# Reshaping a minibinder's interface with a bacterial DUF1330 protein

The starting design is an 83-residue minibinder that lays its third and fourth helices against a bacterial DUF1330 domain-containing protein. Nothing here is measured: every structure and every effect on binding is a prediction.

Target sequence: MSVLVLVQGNPKPDKAEILQQYQQVARAVIGKHGGQPVARGSGIGSLHGAHKWQVGIVIRFPDEASVRAWYADPDYQKVLPLRDQAYGEGELEITMFQE

Starting binder: SKHEKFLEEAKNAEEIYDFLAEVILKLLKEKKISKEDKKELNRLLFRLFNLQEDAWFSGDDEISEKIVELFEEVMEEYKKIKN

In silico complex, binder last:
Amino acid sequence: MSVLVLVQGNPKPDKAEILQQYQQVARAVIGKHGGQPVARGSGIGSLHGAHKWQVGIVIRFPDEASVRAWYADPDYQKVLPLRDQAYGEGELEITMFQE
Amino acid sequence: SKHEKFLEEAKNAEEIYDFLAEVILKLLKEKKISKEDKKELNRLLFRLFNLQEDAWFSGDDEISEKIVELFEEVMEEYKKIKN
Repeated sequence: MSVLVLVQGNPKPDKAEILQQYQQVARAVIGKHGGQPVARGSGIGSLHGAHKWQVGIVIRFPDEASVRAWYADPDYQKVLPLRDQAYGEGELEITMFQE
Repeated sequence: SKHEKFLEEAKNAEEIYDFLAEVILKLLKEKKISKEDKKELNRLLFRLFNLQEDAWFSGDDEISEKIVELFEEVMEEYKKIKN
């Protein structure tokens, strides 16, 4: 049963090169593990809650094992320092939802 | 007008790319980049990143590959400025 991965984040505008380097690898590893892009949107405000997210992304994976394989993949893990530079602490959430 | 907006965005990807590539590379070739130019460069590169993400979600591999190549060229030009 497929799993939805939600990404909500506030990427730093002055870190576009680092963000691109991270996302190029992330995109490749997501695809390697069967992740398919579903939707992407720009933030237009918050109806409730503390965060005002600038980007929202939905990616569908075949199952939870595939999501965890993506996240644990050494190629993806190697670029996590770039992800941390492109996003601030608390400015990125990645969560899984069973369909 | 959701279909019209979507088609305009899809039709404009290469035009947006051409504009961004021209301005970004022009800024990078200047002998000294001011603080103001660095801010503008960052803004333009962020627009380019968003265009790449749109291309990924729309399945447009050709424009996505062009954008990857442009980022690589940008990084090479950036090294020349620092040297």

Binder helix 3 makes most of the contacts. Its F46 sits by the target loop holding P11 and P13, F49 lies along a target helix, and W56 and F57 reach the target's strands. Binder N50, E53 and D54 gather around target R40, while helix 4 follows the target helix from R27 back to E17.

Each variant is built on the best design so far, called the current lead, and compared with it. Mutations always refer to the binder.

## The contact face of helix 3

The first variant combines L45Y, E53Q and F57I. In the starting binder, L45 touches target E17, E53 hydrogen-bonds to target Q23 and lies against R40, and F57 covers target P37, V38, A39, R40 and I57. This form of the binder is predicted to grip the target far less tightly, and no reliable pose emerges. Losing the broad ring over the strands may contribute, but the three mutations cannot be separated.

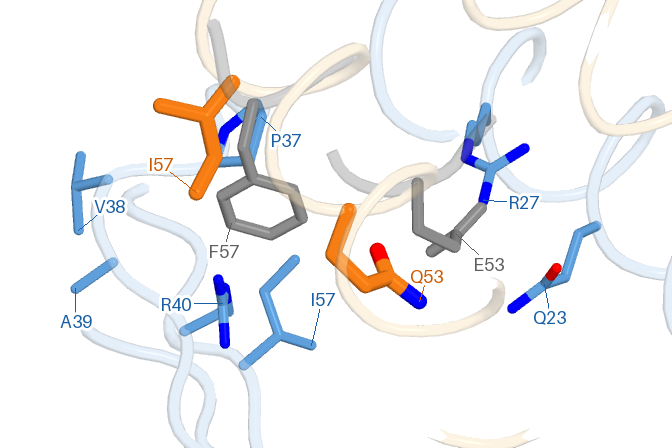
F57I and E53Q near target Q23, R27, P37 and R40, with old side chains gray, new ones orange and target residues blue. Throughout, dashed lines are the polar contacts of just the one model drawn; the description keeps to bonds found in a majority of the models.

Next come F46Y and W56D. Binder F46 rests on target P11, P13, A16 and L19, and W56 on target R27, I30, P37 and I59. Per the model, the pair probably lowers affinity sharply, leaving the binder's position uncertain. A small, charged aspartate seems a poor substitute for tryptophan on a largely nonpolar patch, though the added hydroxyl at 46 could also matter.

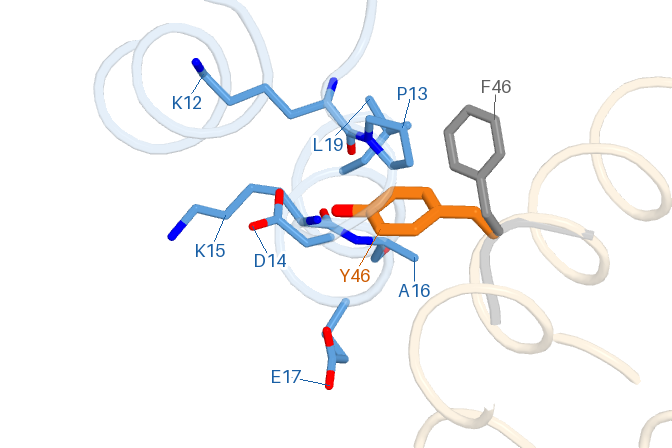
F46Y, overlaid on the earlier pose, near target P13, A16 and L19.

N42D is paired with E53Q. Binder N42 touches target D14, and E53 sits between target Q23 and R40. The predicted bottom line is improved binding, so this becomes the current lead. Binder Q53 keeps the old contacts and adds a hydrogen bond to target R27, which Q52 now also touches. That richer polar network may explain the gain. Binder D42 still touches target D14, and the contacts offer no reason why an acid should help there.

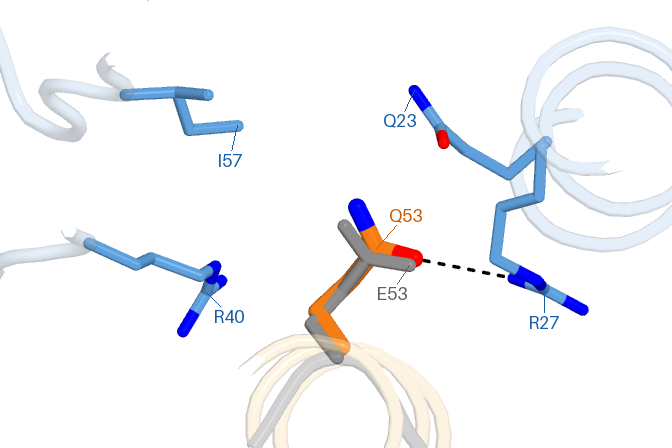
E53Q among target Q23, R27, R40 and I57.

## Helix 4 and its partners on helix 3

V68S and F71N alter helix 4, where V68 touches target Q24 and F71 lies over target A16, E17 and Q20. The variant shows much poorer predicted binding. Binder S68 has no lasting contact, N71 only grazes target Q20, and Y78 loses a hydrogen bond to target E17. Smaller polar side chains apparently leave this helix poorly seated.

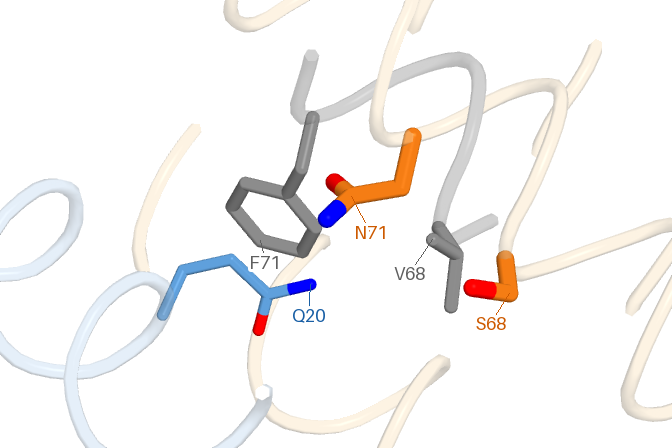
F71N and V68S near target Q20, with the old binder overlaid on the new pose.

Another variant carries D42T, W56M and F71A. Binder D42 contacts target D14, W56 fills the patch around target I30, and F71 leans on the target helix at Q20. Compared with the current lead, it is predicted to reduce affinity greatly, and it has no dependable pose. Removing an aromatic ring from each helix plausibly costs too much packing.

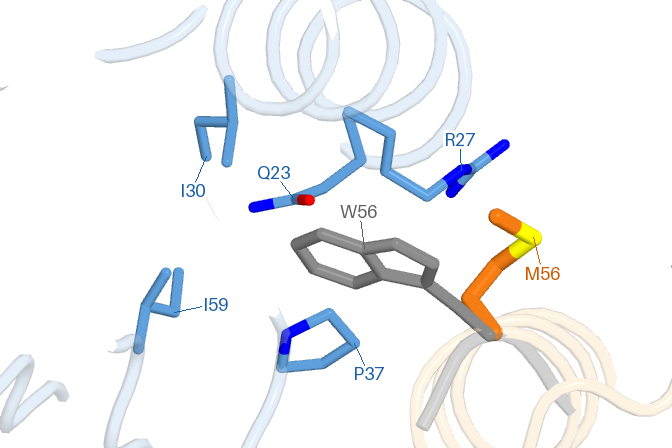
W56M, overlaid on the earlier pose, near target R27, I30, P37 and I59.

F57M and F71L replace the ring over the target's strands and the ring over target A16, E17 and Q20. In the model, this form holds the target far more weakly, with no trustworthy placement. Both replacements are hydrophobic, which suggests that shape matters as well as oiliness at one or both sites.

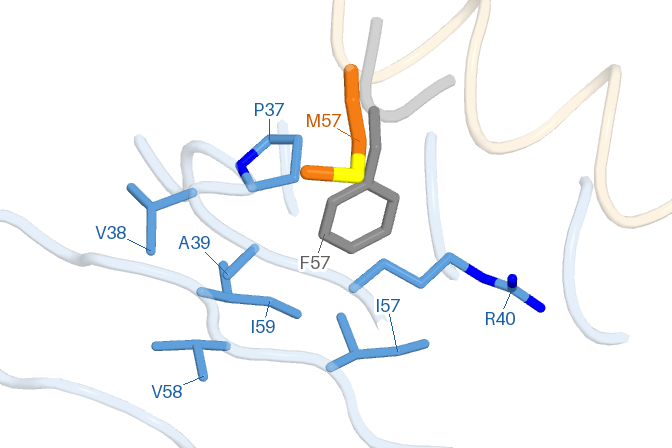
F57M beside target P37, V38, A39, R40 and I57.

D42N, Q53Y and V68M come together. Binder D42 touches target D14, Q53 hydrogen-bonds to target Q23 and R27, and V68 meets target Q24. The model indicates that affinity probably falls steeply, and it cannot place the binder with confidence. The larger side chains at 53 and 68 may crowd the interface, but there are no contacts to confirm it.

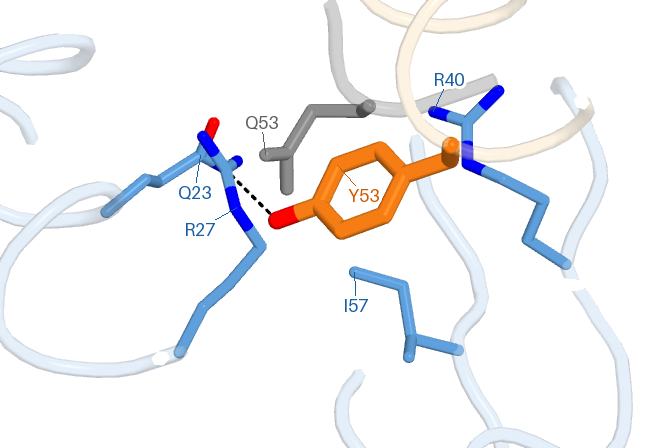
Q53Y near target Q23, R27 and R40.

## Around the target's loop and the start of its helix

F46M, F49V and Y78K change three aromatics. Binder F46 now touches target P11, P13 and L19, F49 lies on target L19, Q20 and Q23, and Y78 hydrogen-bonds to target E17. The computed verdict is improved binding, and all three mutations enter the current lead.

Binder M46 keeps the old contacts and regains target A16, V49 settles on target A16 and L19, and K78 forms a salt bridge with target E17. Flexible methionine and compact valine may fit this nonpolar patch more closely, while lysine supplies a complementary charge. Their separate contributions are unknown.

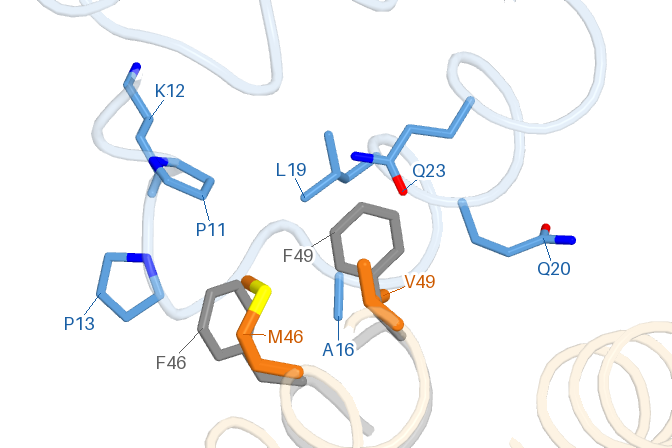
F46M and F49V against target P11, P13, A16 and L19.

D42G and K78Y replace the binder's contact with target D14 and its salt bridge to target E17. The variant shows weaker binding in the model. Binder G42 merely brushes target P13 and A16, and Y78 touches target E17 without a charge to pair with it. Either loss could be responsible, and glycine also tends to destabilize helices.

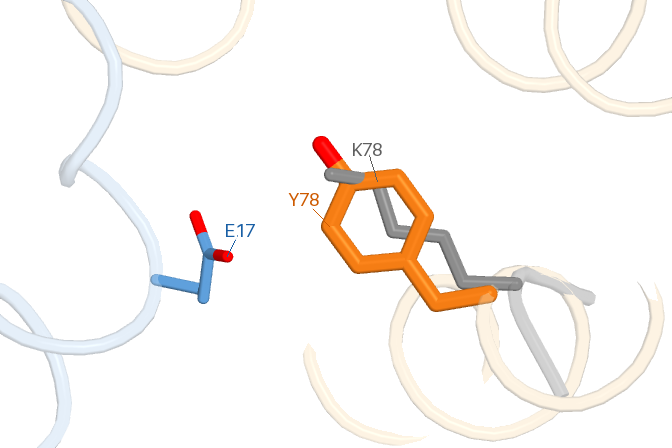
K78Y beside target E17.

N50Q, F71L and M75L follow. Binder N50 hydrogen-bonds to target R40, F71 rests on target E17 and Q20, and M75 only skims target Q21. Relative to the current lead, the trio is predicted to cut affinity severely. The binder adopts a different pose, with Q50 at target S42 and Q54, L71 at target A16, and L75 at target D14. The new contacts apparently fail to replace the original arrangement.

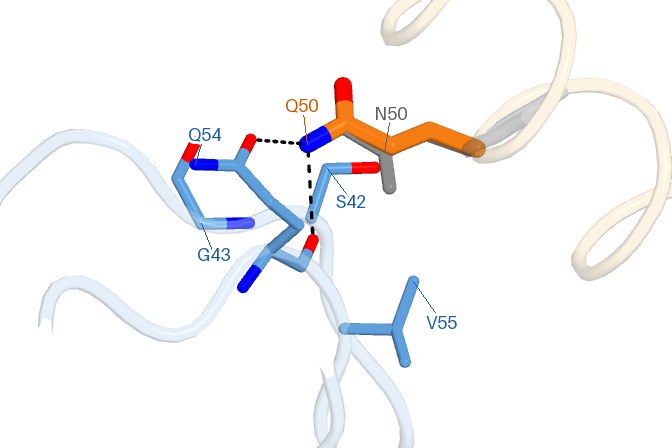
N50Q near target S42 and Q54, with the old binder overlaid on the new pose.

## The strand patch and the middle of helix 3

D42E and F57W enlarge two side chains, one touching target D14 and the other covering the target's strands from P37 to R40 and I57. This form is expected to grip the target less tightly. Binder W57 keeps the phenylalanine's contacts, but neighboring W56 loses target I30 and I59, as though the bigger ring displaces it. Binder E42 also brings its negative charge close to target D14, a second possible cost.

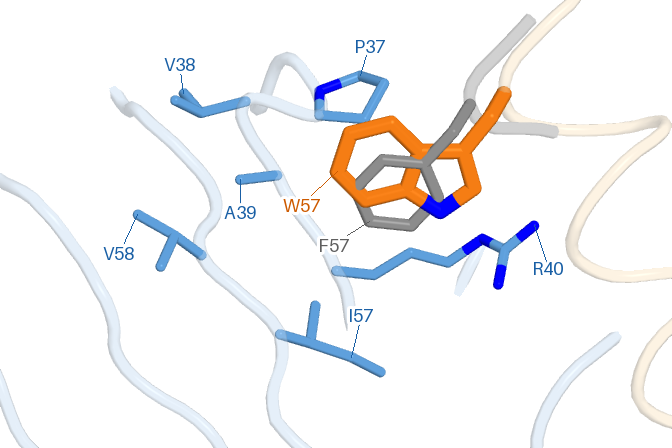
F57W over target P37, V38, A39, R40 and I57.

V49N, Q52Y and Q53D are introduced together. Binder V49 touches target A16 and L19, Q52 hydrogen-bonds to target Q20, Q24 and R27, and Q53 bonds to target R27 and lies against Q23 and R40. Per the model, affinity probably stays about the same, and the current lead is retained. Binder N49 trades target A16 for a hydrogen bond to Q23, Y52 spreads along the target helix, and D53 forms a salt bridge with target R40. Gains and losses seem to cancel.

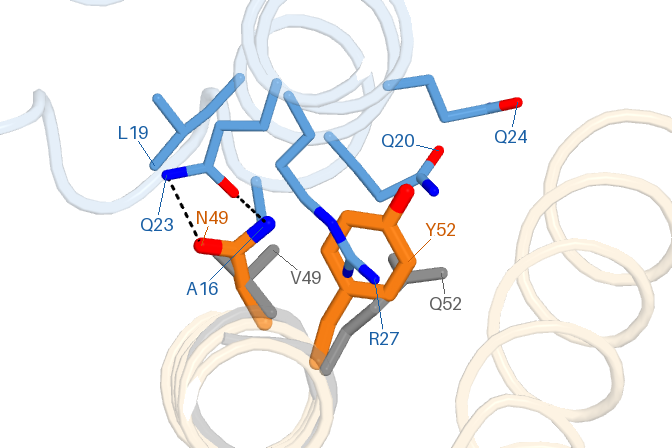
Q52Y and V49N along target L19, Q20, Q23, Q24 and R27.

F57A, F71E and K78L remove the binder's ring on the strands, its ring on target E17 and Q20, and its lysine paired with E17. The predicted result is poorer binding. Binder A57 hardly reaches target P37 and R40, E71 retains only target Q20, and L78 touches target E17 without a salt bridge. Binder K82 takes over that pairing and W56 gains target I57, which may be why the drop is less severe than in earlier variants lacking these rings.

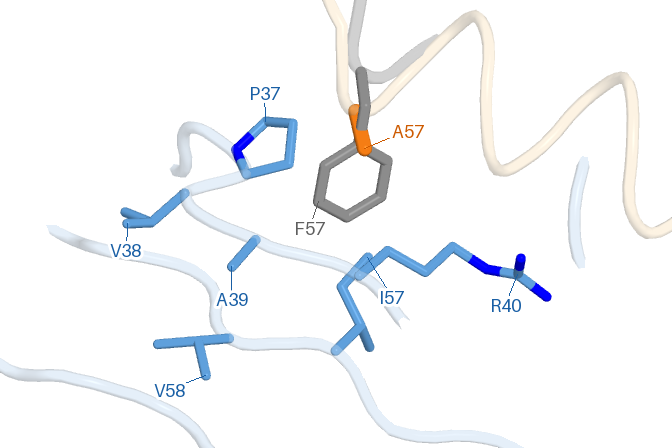
F57A facing target P37, V38, A39 and R40.

Q52Y and Q53D return with V49 left in place, again replacing the glutamines that bond to target Q20, Q24 and R27. The variant shows essentially unchanged predicted binding and is not carried forward. Binder Y52 lies along the target helix and bonds to R27, while D53 bonds to target Q23 and pairs with R40. Binder N50, however, loses its bond to target R40. Since the outcome is similar with or without V49N, that mutation looks roughly neutral in this background.

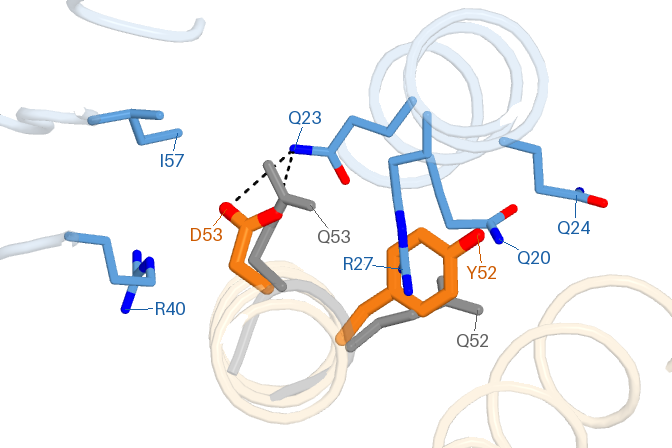
Q52Y and Q53D among target Q20, Q23, Q24, R27 and R40.

## Near target D14, R27 and R40

D42K and Q53E alter two charges. Binder D42 sits against target D14, and Q53 hydrogen-bonds to target R27. Set against the current lead, the pair is predicted to reduce affinity. Binder K42 touches target D14 but forms no salt bridge. Binder E53 does form one with target R40 and bonds to Q23, yet gives up R27. Opposite charges alone do not appear to guarantee a gain.

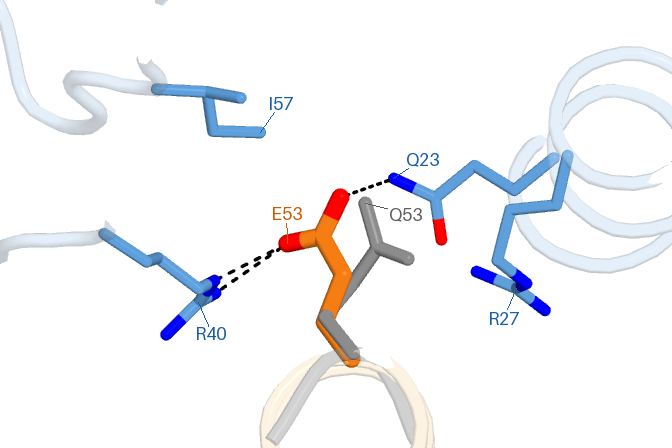
Q53E between target Q23, R27 and R40.

L45S and W56N replace a leucine that only grazes target A16 and E17 and the tryptophan lying on target R27, I30, P37 and I59. This form is computed to grip the target much less tightly. The pose changes: binder S45 makes no stable contact, and N56 bonds to target Q23 and R27, away from the nonpolar patch. Because L45 touches so little, the missing tryptophan is the likelier cause.

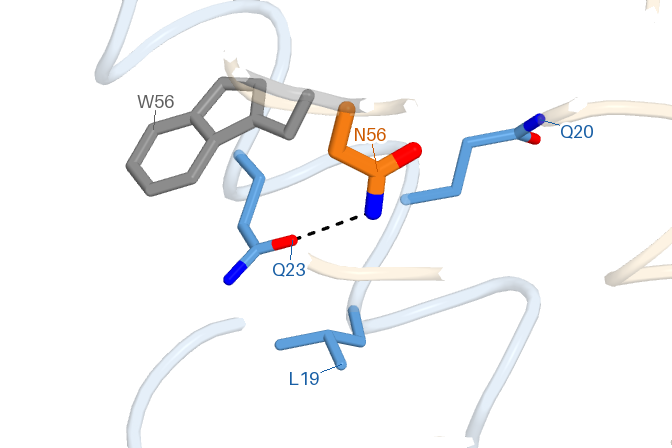
W56N near target L19, Q20 and Q23, with the old binder overlaid on the new pose.

D42R and V49N change the binder's contacts with target D14 and with target A16 and L19. According to the model, they probably lower affinity. Binder R42 touches target D14 without a salt bridge, N49 again exchanges target A16 for Q23, and Q52 loses its hydrogen bond to target R27. V49N looked neutral earlier, so suspicion falls on D42R, although that comparison used a different background.

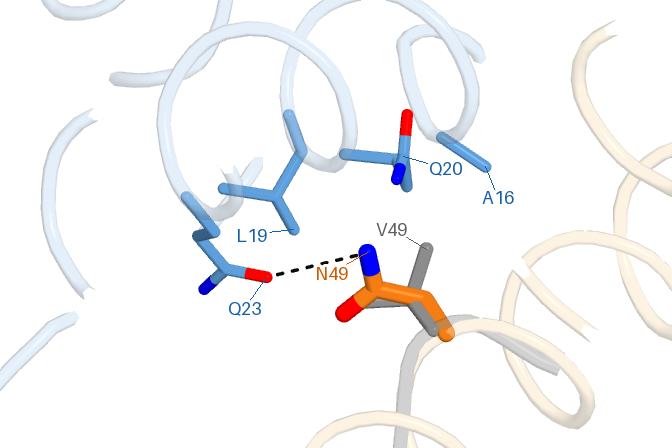
V49N near target A16, L19, Q20 and Q23.

Q52E and S64E add an acid to each helix. Binder Q52 hydrogen-bonds to target Q20, Q24 and R27, whereas S64 has no persistent target contact in the current lead. The predicted bottom line is improved binding, and this variant becomes the current lead. Both glutamates form salt bridges with target R27, and E52 keeps the hydrogen bond to target Q20. Holding the arginine from both helices is a plausible source of the gain.

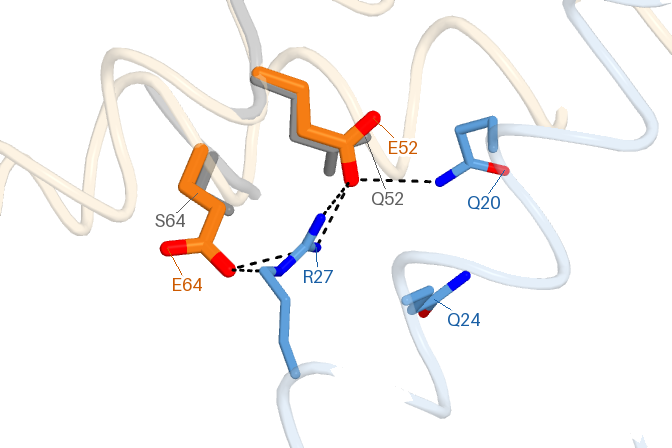
Q52E and S64E around target Q20, Q24 and R27.

E52Q and Q53E move a negative charge along by one position. Binder E52 pairs with target R27, and Q53 hydrogen-bonds to the same arginine. The variant shows poorer predicted binding and is set aside. Binder E53 gains a salt bridge to target R40, but both the salt bridge from 52 and the hydrogen bond from 53 to target R27 disappear. The charge seems more useful near target R27, perhaps because binder D54 already pairs with target R40.

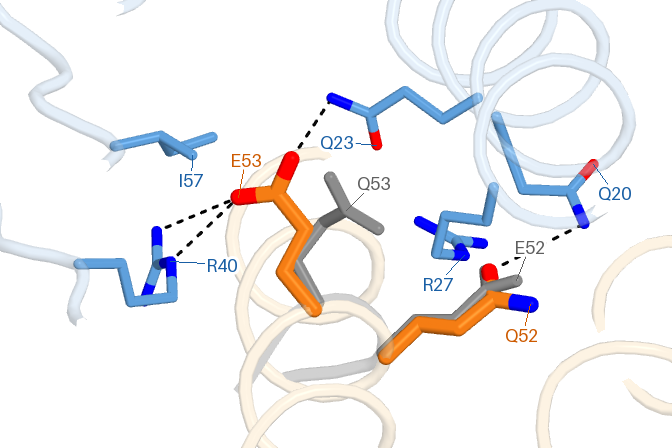
Q53E and E52Q among target Q20, Q23, R27 and R40.

## What this target wants from a binder

The best design overall carries N42D, F46M, F49V, Q52E, E53Q, S64E and Y78K. It is predicted to bind far better than the starting design, with a confidently modelled interface.

Final binder: SKHEKFLEEAKNAEEIYDFLAEVILKLLKEKKISKEDKKELDRLLMRLVNLEQDAWFSGDDEIEEKIVELFEEVMEEKKKIKN

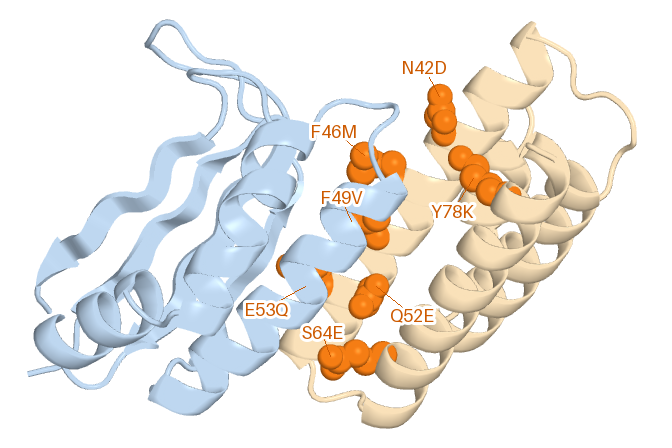
The whole final complex, with the target pale blue, the binder pale orange and side chains that differ from the start as orange spheres.

The predictions favor keeping three aromatic binder residues: W56 on target I30, P37 and I59, F57 across the target's strands, and F71 on the target helix at Q20. Every variant that replaces one of them does worse, though always alongside other mutations. Near target P11, P13, A16 and L19, the favored binder combination is nonpolar but not aromatic, with methionine at 46 and valine at 49. Binder V68 adds a compact contact with target Q24.

Around this packing, the predictions favor well-placed polar partners. Binder E52, E64 and Q53 engage target R27, binder N50 and D54 engage target R40, and binder K78 pairs with target E17. Tyrosine at 52 together with aspartate at 53 is tolerated without a gain. Aspartate is the best-supported choice at binder position 42, although it is never tested alone and its contacts do not explain why.

The changes to avoid, according to the models, are small or polar replacements for the three aromatics, a bulkier ring at 57, and moving negative charge from target R27 toward R40. A basic residue at binder position 42 also looks unpromising, despite the acidic target D14 beside it.